The target is an ATPase from Desulfofustis sp., and the sequence used here may be a single domain of it. The binder is a helical minibinder of 81 residues.

Target sequence: MESNNLEKLVEELKTITPFKDFTEVGDVVLIASEQPRLILYAKVISVERDPSKKEEWWHIGLTFLTVPLQNVIWTLRTAQMTGQEIFTMGGEKRFFQAVVIGTETPLAPDSPQGRKTSRQKGSLKRIK

Starting binder: QSEERLRRMIIRIIKMQHKFLQAIENGPDEETIKKAFQQQFNAAEKIADEEGDEDEEVREYLYSALQTFAVIFVLFLLDKQ

In silico complex, binder last:
Amino acid sequence: MESNNLEKLVEELKTITPFKDFTEVGDVVLIASEQPRLILYAKVISVERDPSKKEEWWHIGLTFLTVPLQNVIWTLRTAQMTGQEIFTMGGEKRFFQAVVIGTETPLAPDSPQGRKTSRQKGSLKRIK
Amino acid sequence: QSEERLRRMIIRIIKMQHKFLQAIENGPDEETIKKAFQQQFNAAEKIADEEGDEDEEVREYLYSALQTFAVIFVLFLLDKQ
């Protein structure tokens, strides 16, 4: 069964790429676009909250790792800049998420580590 | 079907790119990093040859991906000095 192409690509990328749950200055992010078909990496050079917005919107400075280097500023909501949702920019679908590089061990939101912490304190088993 | 083949090729290339990123982070010297770069380029060309019929759009994507490798190579290599 086929769904949207970018959504399917992102689903597969998440199985093979160690993504981070958060995005910080200094991170390398993977960016995917459906049309034009574009997969690239960028370095995050700044992250600033947009104070004029009630929702969490961020101005994210990026250096695209292309030839030549390109500096851009994207304005994204937290869910968009953390890879929780595919978003539309200029009418085209895009995906954005920071990747783990090196020896970091990312914590997945549904990882057993969260359960281990609660379970070992014992209080969870007494709740009815 | 041609979209599924392109997606599978992209996934293979991303795996190679991520391995290259890790090799740069863990690599002790320029020679090791250059070897990793050449291996990824050769592997990407082999994928293009396997497709057979997708020459121009596939080639443009592959060269863009390899430019990304080259930029990453230079930036991390300089940072390690």

The site on the target combines a helix bearing L9, E12, L13 and I16, a strand running from L38 to Y41 just after R37, and loops around P18, L65 and I101. It is largely hydrophobic, with charged residues at its edge. The binder meets it with helices 1 and 3. All structures and binding effects described here are model predictions, and experiments might show something different.

## Mutant 1: R7→E

In helix 1 of the starting binder, R7 lies against target K8, L9 and E12 and forms a salt bridge with E12. The R7→E variant looks like a worse binder than the starting design in the prediction. No reliable placement on the target emerges. The charge reversal presumably turns an attraction to E12 into a repulsion, so the starting design remains the current lead.

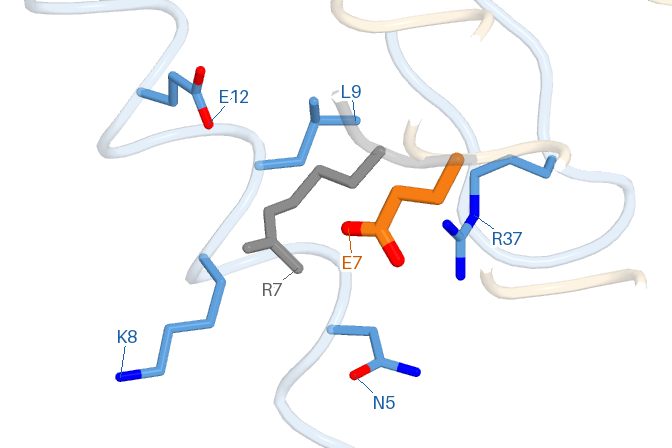
R7→E near target N5, K8, L9, E12 and R37, with the old side chain in gray, the new one in orange and target residues in blue. Each close-up shows one of several predicted models, with close polar atoms joined by dashes; the discussion ignores those that don't recur across predictions.

## Mutant 2: I11→L

One turn along helix 1, binder I11 rests on target L9, E12, L13 and I16. When I11→L is applied, binding is predicted to stay about the same. Leucine reaches the same residues, which suggests that this stretch of the target helix accepts either branching pattern in a hydrophobic side chain of this size. The edit is not kept.

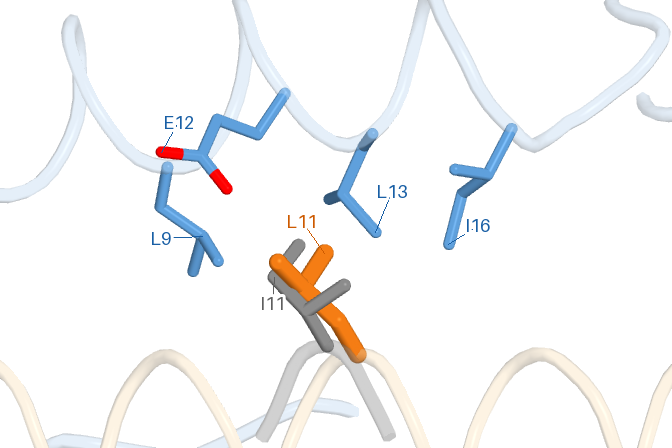
I11→L beside target L9, E12, L13 and I16.

## Mutant 3: R7→D, I11→L and V71→F

Binder R7 and I11 face the target helix, R7 pairing with E12, while V71 in helix 3 touches target L65 and T66. The triple variant is predicted to bind the target worse. Its position in the complex is uncertain, and it is dropped. Aspartate at 7 is a plausible cause, since it puts a negative charge near E12 as glutamate does, and I11→L alone is neutral. The bulky phenylalanine at 71 could also contribute.

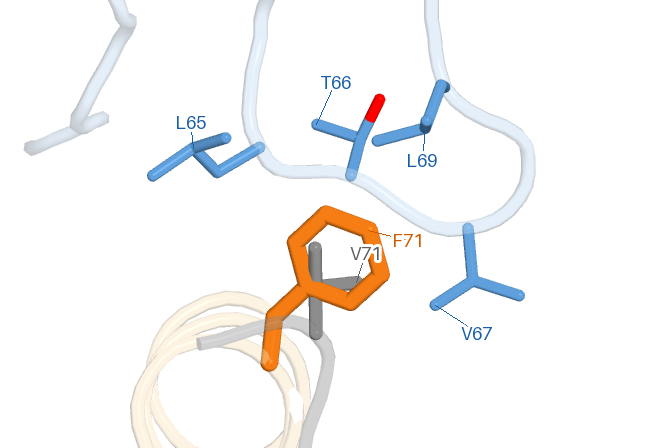
V71→F with target L65, T66, V67 and L69.

## Mutant 4: E57→D

Binder E57, in helix 3, forms a salt bridge with target R37. E57→D likely disfavors complex formation, by the model's estimate. The complex cannot be modelled with confidence, and the current lead stands. Aspartate keeps the charge but is a methylene shorter and less favorable in a helix, so charge alone appears insufficient at this position.

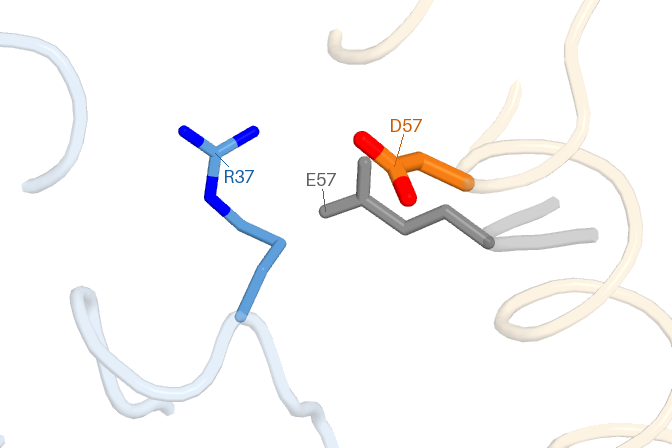
E57→D and target R37.

## Mutant 5: I11→V and H18→V

Both edits fall in helix 1. Binder I11 covers target L9, E12, L13 and I16, and H18 lies on target P18 while hydrogen bonding to the backbone of V100. Carrying I11→V and H18→V, the binder is predicted to be much stronger than the current lead, and it takes that place.

V11 now touches only target E12, and V18 sits against target T17 and P18. Binder L21 leaves target Y41, but new hydrogen bonds appear: binder Q17 to target Y41, binder Q22 to the backbone of target V100, and the backbone of L21 to that of target G102. The smaller side chains may let helix 1 settle where these bonds can form, although neither edit can be credited separately.

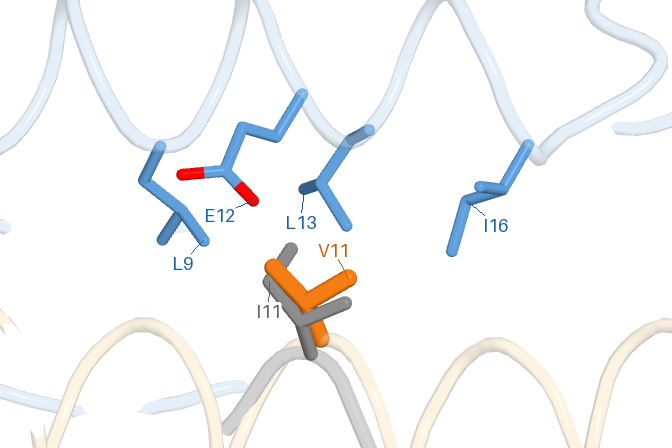
I11→V against target L9, E12, L13 and I16.

## Mutant 6: V18→Y, S64→L and F69→V

Binder V18 touches target T17 and P18. In helix 3, S64 contacts target L38 and hydrogen bonds to the backbone of I39, and F69 leans on target Y41. The variant with all three edits looks like a far worse binder than the current lead, as modelled, and is set aside.

Y18 keeps the valine's partners, extends to target V99 and V100, and bonds to the V100 backbone. However, L64 only grazes target L38, V69 has no lasting contact, and the hydrogen bonds gained by binder Q17, L21 and Q22 disappear. A large residue at 18 may displace helix 1, but the losses on helix 3 could matter as much.

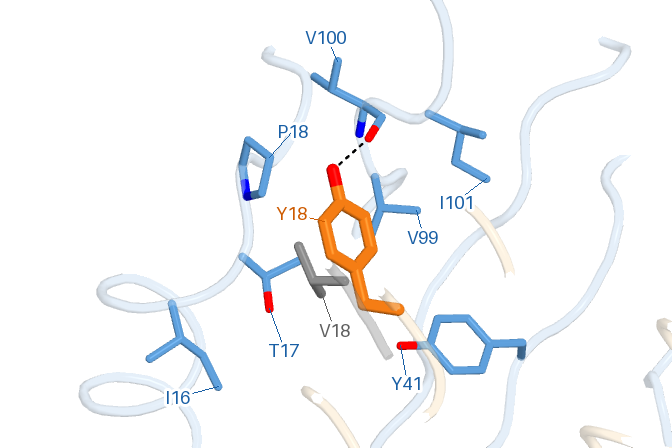
V18→Y among target I16, T17, P18, Y41, V99, V100 and I101.

## Mutant 7: Y61→F

Binder Y61, in helix 3, spans target R37, L38 and I39. When Y61→F is applied, binding is expected to weaken sharply. The phenylalanine retains only I39. Binder F69 also loses target Y41, and L21 loses its backbone bond to target G102. The hydroxyl may help position the ring at the polar end of the strand, though no specific hydrogen bond accounts for this. Tyrosine is retained.

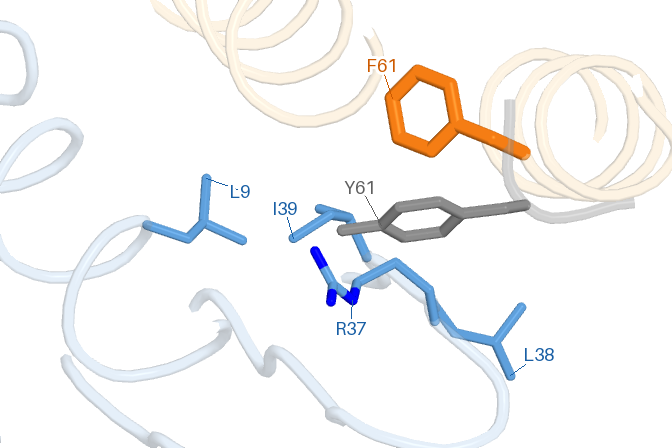
Y61→F with target L9, R37, L38 and I39.

## Mutant 8: Y61→M

Here the same tyrosine, lying across target R37 to I39, gives way to a flexible side chain. The Y61→M variant probably binds the target far worse, according to the prediction. It finds no dependable binding position and is discarded. Taken with the phenylalanine result, this suggests that hydrophobicity alone cannot replace a flat ring with a polar tip.

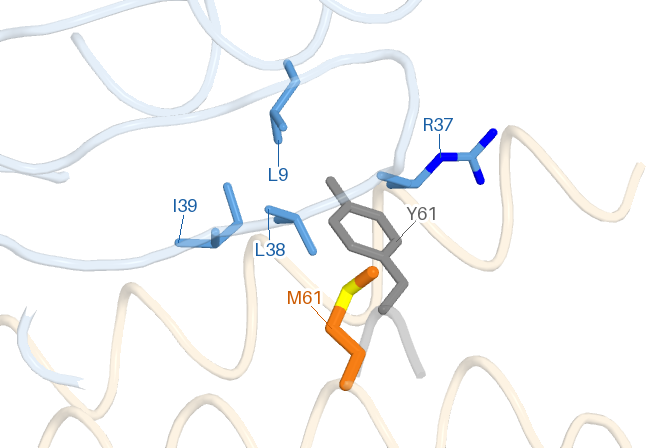
Y61→M with target L9, R37, L38 and I39.

## Mutant 9: V58→D

Binder V58, in helix 3, makes no consistent contact with the target. V58→D is predicted to favor complex formation, and the mutant becomes the current lead. D58 forms a salt bridge with target R37, while binder E3 gives up its own bridge to that arginine and binder F76 loses touch with target I101. The gain plausibly comes from turning an idle hydrophobic residue into a well-placed partner for the positive charge.

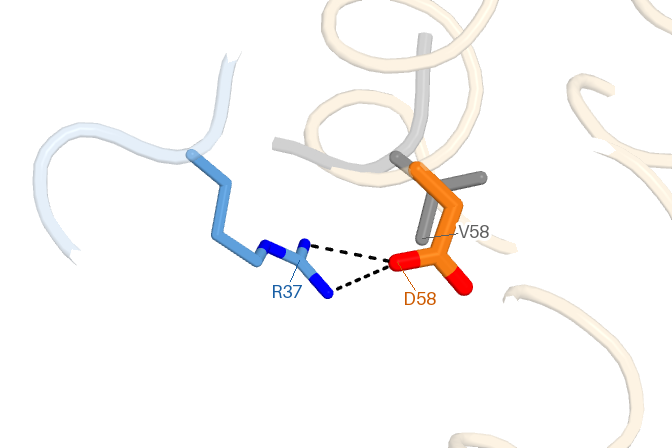
V58→D and target R37.

## Mutant 10: E57→S

In the current lead, binder E57 only brushes target R37. Carrying E57→S, the binder is expected to be far weaker. Yet S57 hydrogen bonds to R37, and binder L21 regains target Y41, so the contacts do not explain the result. Since aspartate also fares poorly here, glutamate may supply a useful combination of charge, reach and helix stability. It stays.

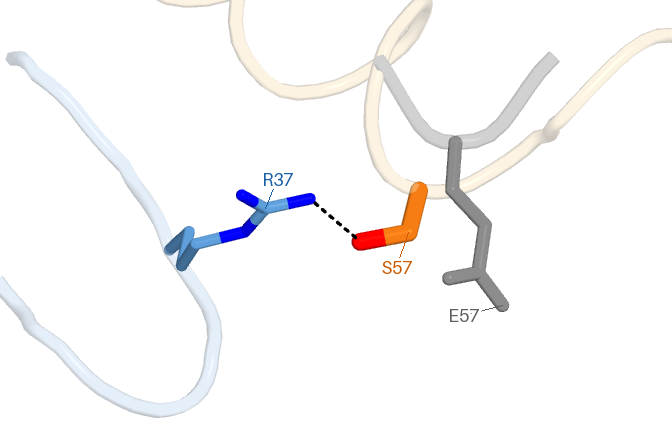
E57→S and target R37.

## Mutant 11: V11→R, K15→V and E57→Q

On helix 1, binder V11 touches target E12 and K15 lies along target I16, while E57 sits at the fringe of target R37. In the model, this variant looks like a much worse binder than the current lead. No convincing complex forms, and the edits are dropped. Arginine might be too large and polar for the mostly hydrophobic surface around E12, valine may not reach I16, and glutamine removes a charge near R37. Their effects cannot be separated.

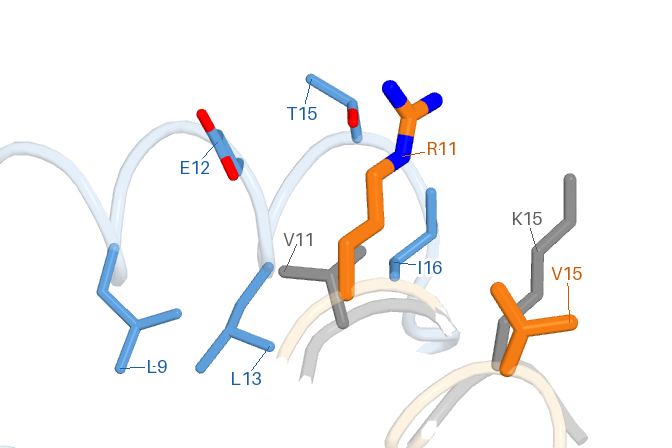
V11→R and K15→V facing target L9, E12, L13, T15 and I16.

## Mutant 12: K15→M and T68→H

Binder K15 contacts target I16. T68, in helix 3, nestles against target L40 and Y41 and hydrogen bonds to the backbones of target Y41 and L65. When K15→M and T68→H are applied, the predicted interaction weakens greatly. The binder's placement becomes unreliable, and neither edit is kept. A rigid imidazole may be unable to reproduce threonine's backbone bonds, though the loss of the lysine may also count.

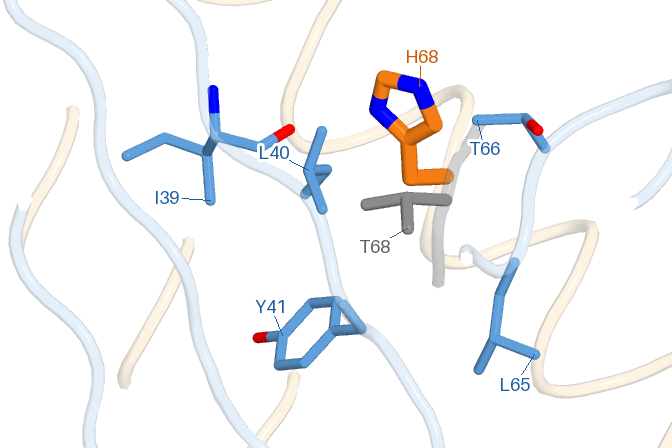
T68→H among target I39, L40, Y41, L65 and T66.

## Mutant 13: I14→V

Binder I14, in the middle of helix 1, fits against target L13, L30 and I39. The I14→V variant is predicted to bind the target worse. Valine touches L13 and I16 but no longer reaches L30 or I39. Contacts gained elsewhere, including a salt bridge from binder E57 to target R37, apparently do not compensate. Isoleucine's extra carbon probably helps fill the space between the target's helix and strands, and I14 is retained.

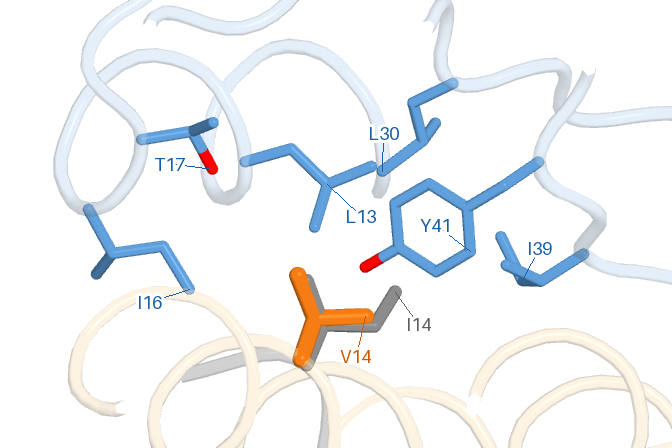
I14→V with target L13, I16, T17, L30, I39 and Y41.

## Mutant 14: T68→Q

This edit alone replaces binder T68, which touches target L40 and Y41 and bonds to the backbones of Y41 and L65. T68→Q is computed to disfavor complex formation strongly. The model yields no trustworthy arrangement, so the current lead is unchanged. With the present neighbors on helix 3, the longer side chain may lack a way to fit while satisfying the target backbone.

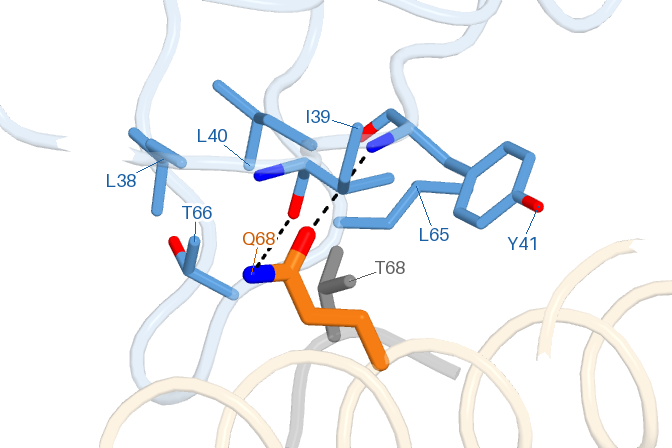
T68→Q among target L38, I39, L40, Y41, L65 and T66.

## Mutant 15: I24→V and N26→E

Binder I24, near the end of helix 1, lightly touches target I101, and N26 in the following loop just reaches target T103. Carrying I24→V and N26→E, the binder is predicted to be much weaker than the current lead. Neither new residue holds a contact. Farther away, binder I14 shifts off target I39 toward I16, and V71 loses target T66. Such slight local losses hardly explain the drop, and a change in how the helices sit is one possibility. The mutant is not kept.

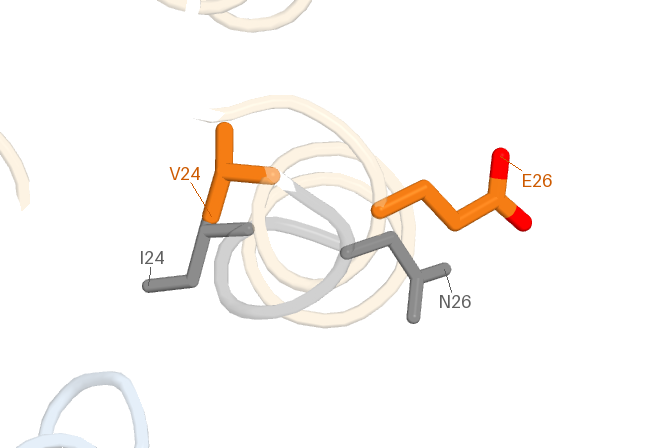
N26→E and I24→V, with the old binder laid onto the new pose and no target residue close enough to be drawn.

## Mutant 16: A65→V, T68→Q and I72→L

These edits occupy successive turns of helix 3. Binder A65 touches target I39, T68 bonds to the backbones of target Y41 and L65, and I72 contacts those same residues. The triple variant looks like a better binder than the current lead in the prediction, and replaces it.

V65 stays on target I39. Q68 hydrogen bonds to the backbones of target I39 and Y41 and lies against L40, L65 and T66, while L72 keeps target L65 and trades Y41 for V28. Binder S64 loses its bond to the I39 backbone, a role Q68 may take over. Because T68→Q alone is strongly unfavorable, one or both neighboring edits probably reshape the packing to accommodate glutamine.

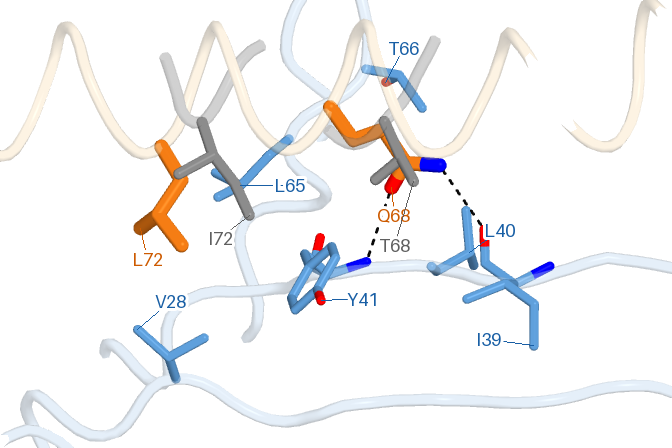
T68→Q and I72→L with target V28, I39, L40, Y41, L65 and T66.

## Mutant 17: V11→I, Y61→F and V71→L

Binder V11 now touches target E12 and I16, Y61 spans target R37 to I39, and V71 contacts target L65. When these edits are applied together, binding is expected to weaken, and they are not adopted. I11 adds target L9 and L13, F61 keeps the tyrosine's partners, and L71 adds target L69. Meanwhile binder I14 loses target I39, and Q68 loses target L65 and T66. The larger side chains may lift these neighbors away, and Y61→F, unfavorable alone on an earlier lead, is also suspect.

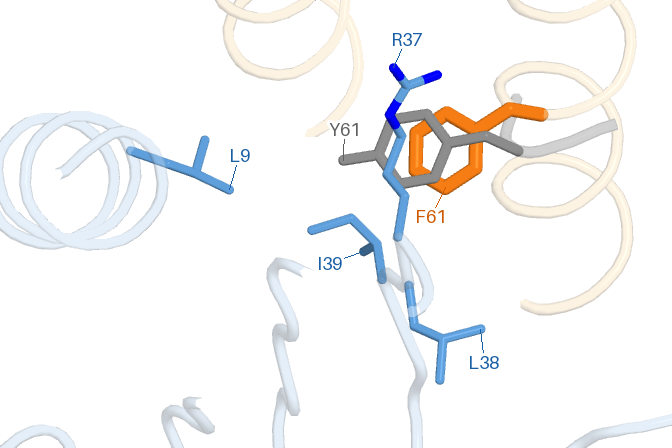
Y61→F with target L9, R37, L38 and I39.

## The final design

The best design overall is mutant 16, which carries I11→V, H18→V, V58→D, A65→V, T68→Q and I72→L. It is predicted to bind far better than the starting design, with a confidently modelled interface.

Final binder: QSEERLRRMIVRIIKMQVKFLQAIENGPDEETIKKAFQQQFNAAEKIADEEGDEDEEDREYLYSVLQQFAVLFVLFLLDKQ

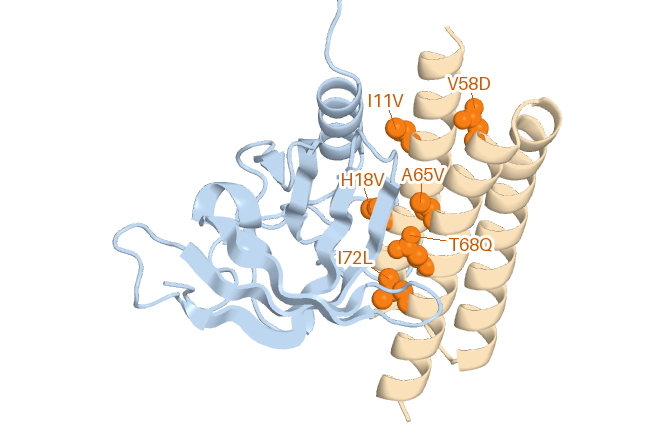
The whole final complex, with the target in pale blue, the binder in pale orange and side chains that differ from the start as orange spheres.

## What the target wants from a binder

On helix 1, the predictions favor a positive residue at 7 to pair with target E12, and isoleucine at 14 to reach between target L13 and I39. Small hydrophobic residues at 11 and 18 are favored as a pair, accompanied by hydrogen bonds from binder Q17, L21 and Q22 to target Y41 and the V100 to G102 loop.

On helix 3, they favor aspartate at 58 for target R37, glutamate beside it at 57, and tyrosine at 61 across the start of the strand. Position 68 suits a polar side chain that bonds to the target backbone: threonine in the original setting, or, better, glutamine together with V65 and L72.

The predictions argue against an acid at binder position 7, shortening 14 or 57, replacing Y61, and introducing Q68 without its neighbors. Large residues at 11, 18 and 71 and changes at 15, 24 and 26 also warrant caution, although they fare poorly only in combined mutants. Added contacts are no guarantee of a predicted gain, particularly when packing or backbone hydrogen bonds are lost elsewhere.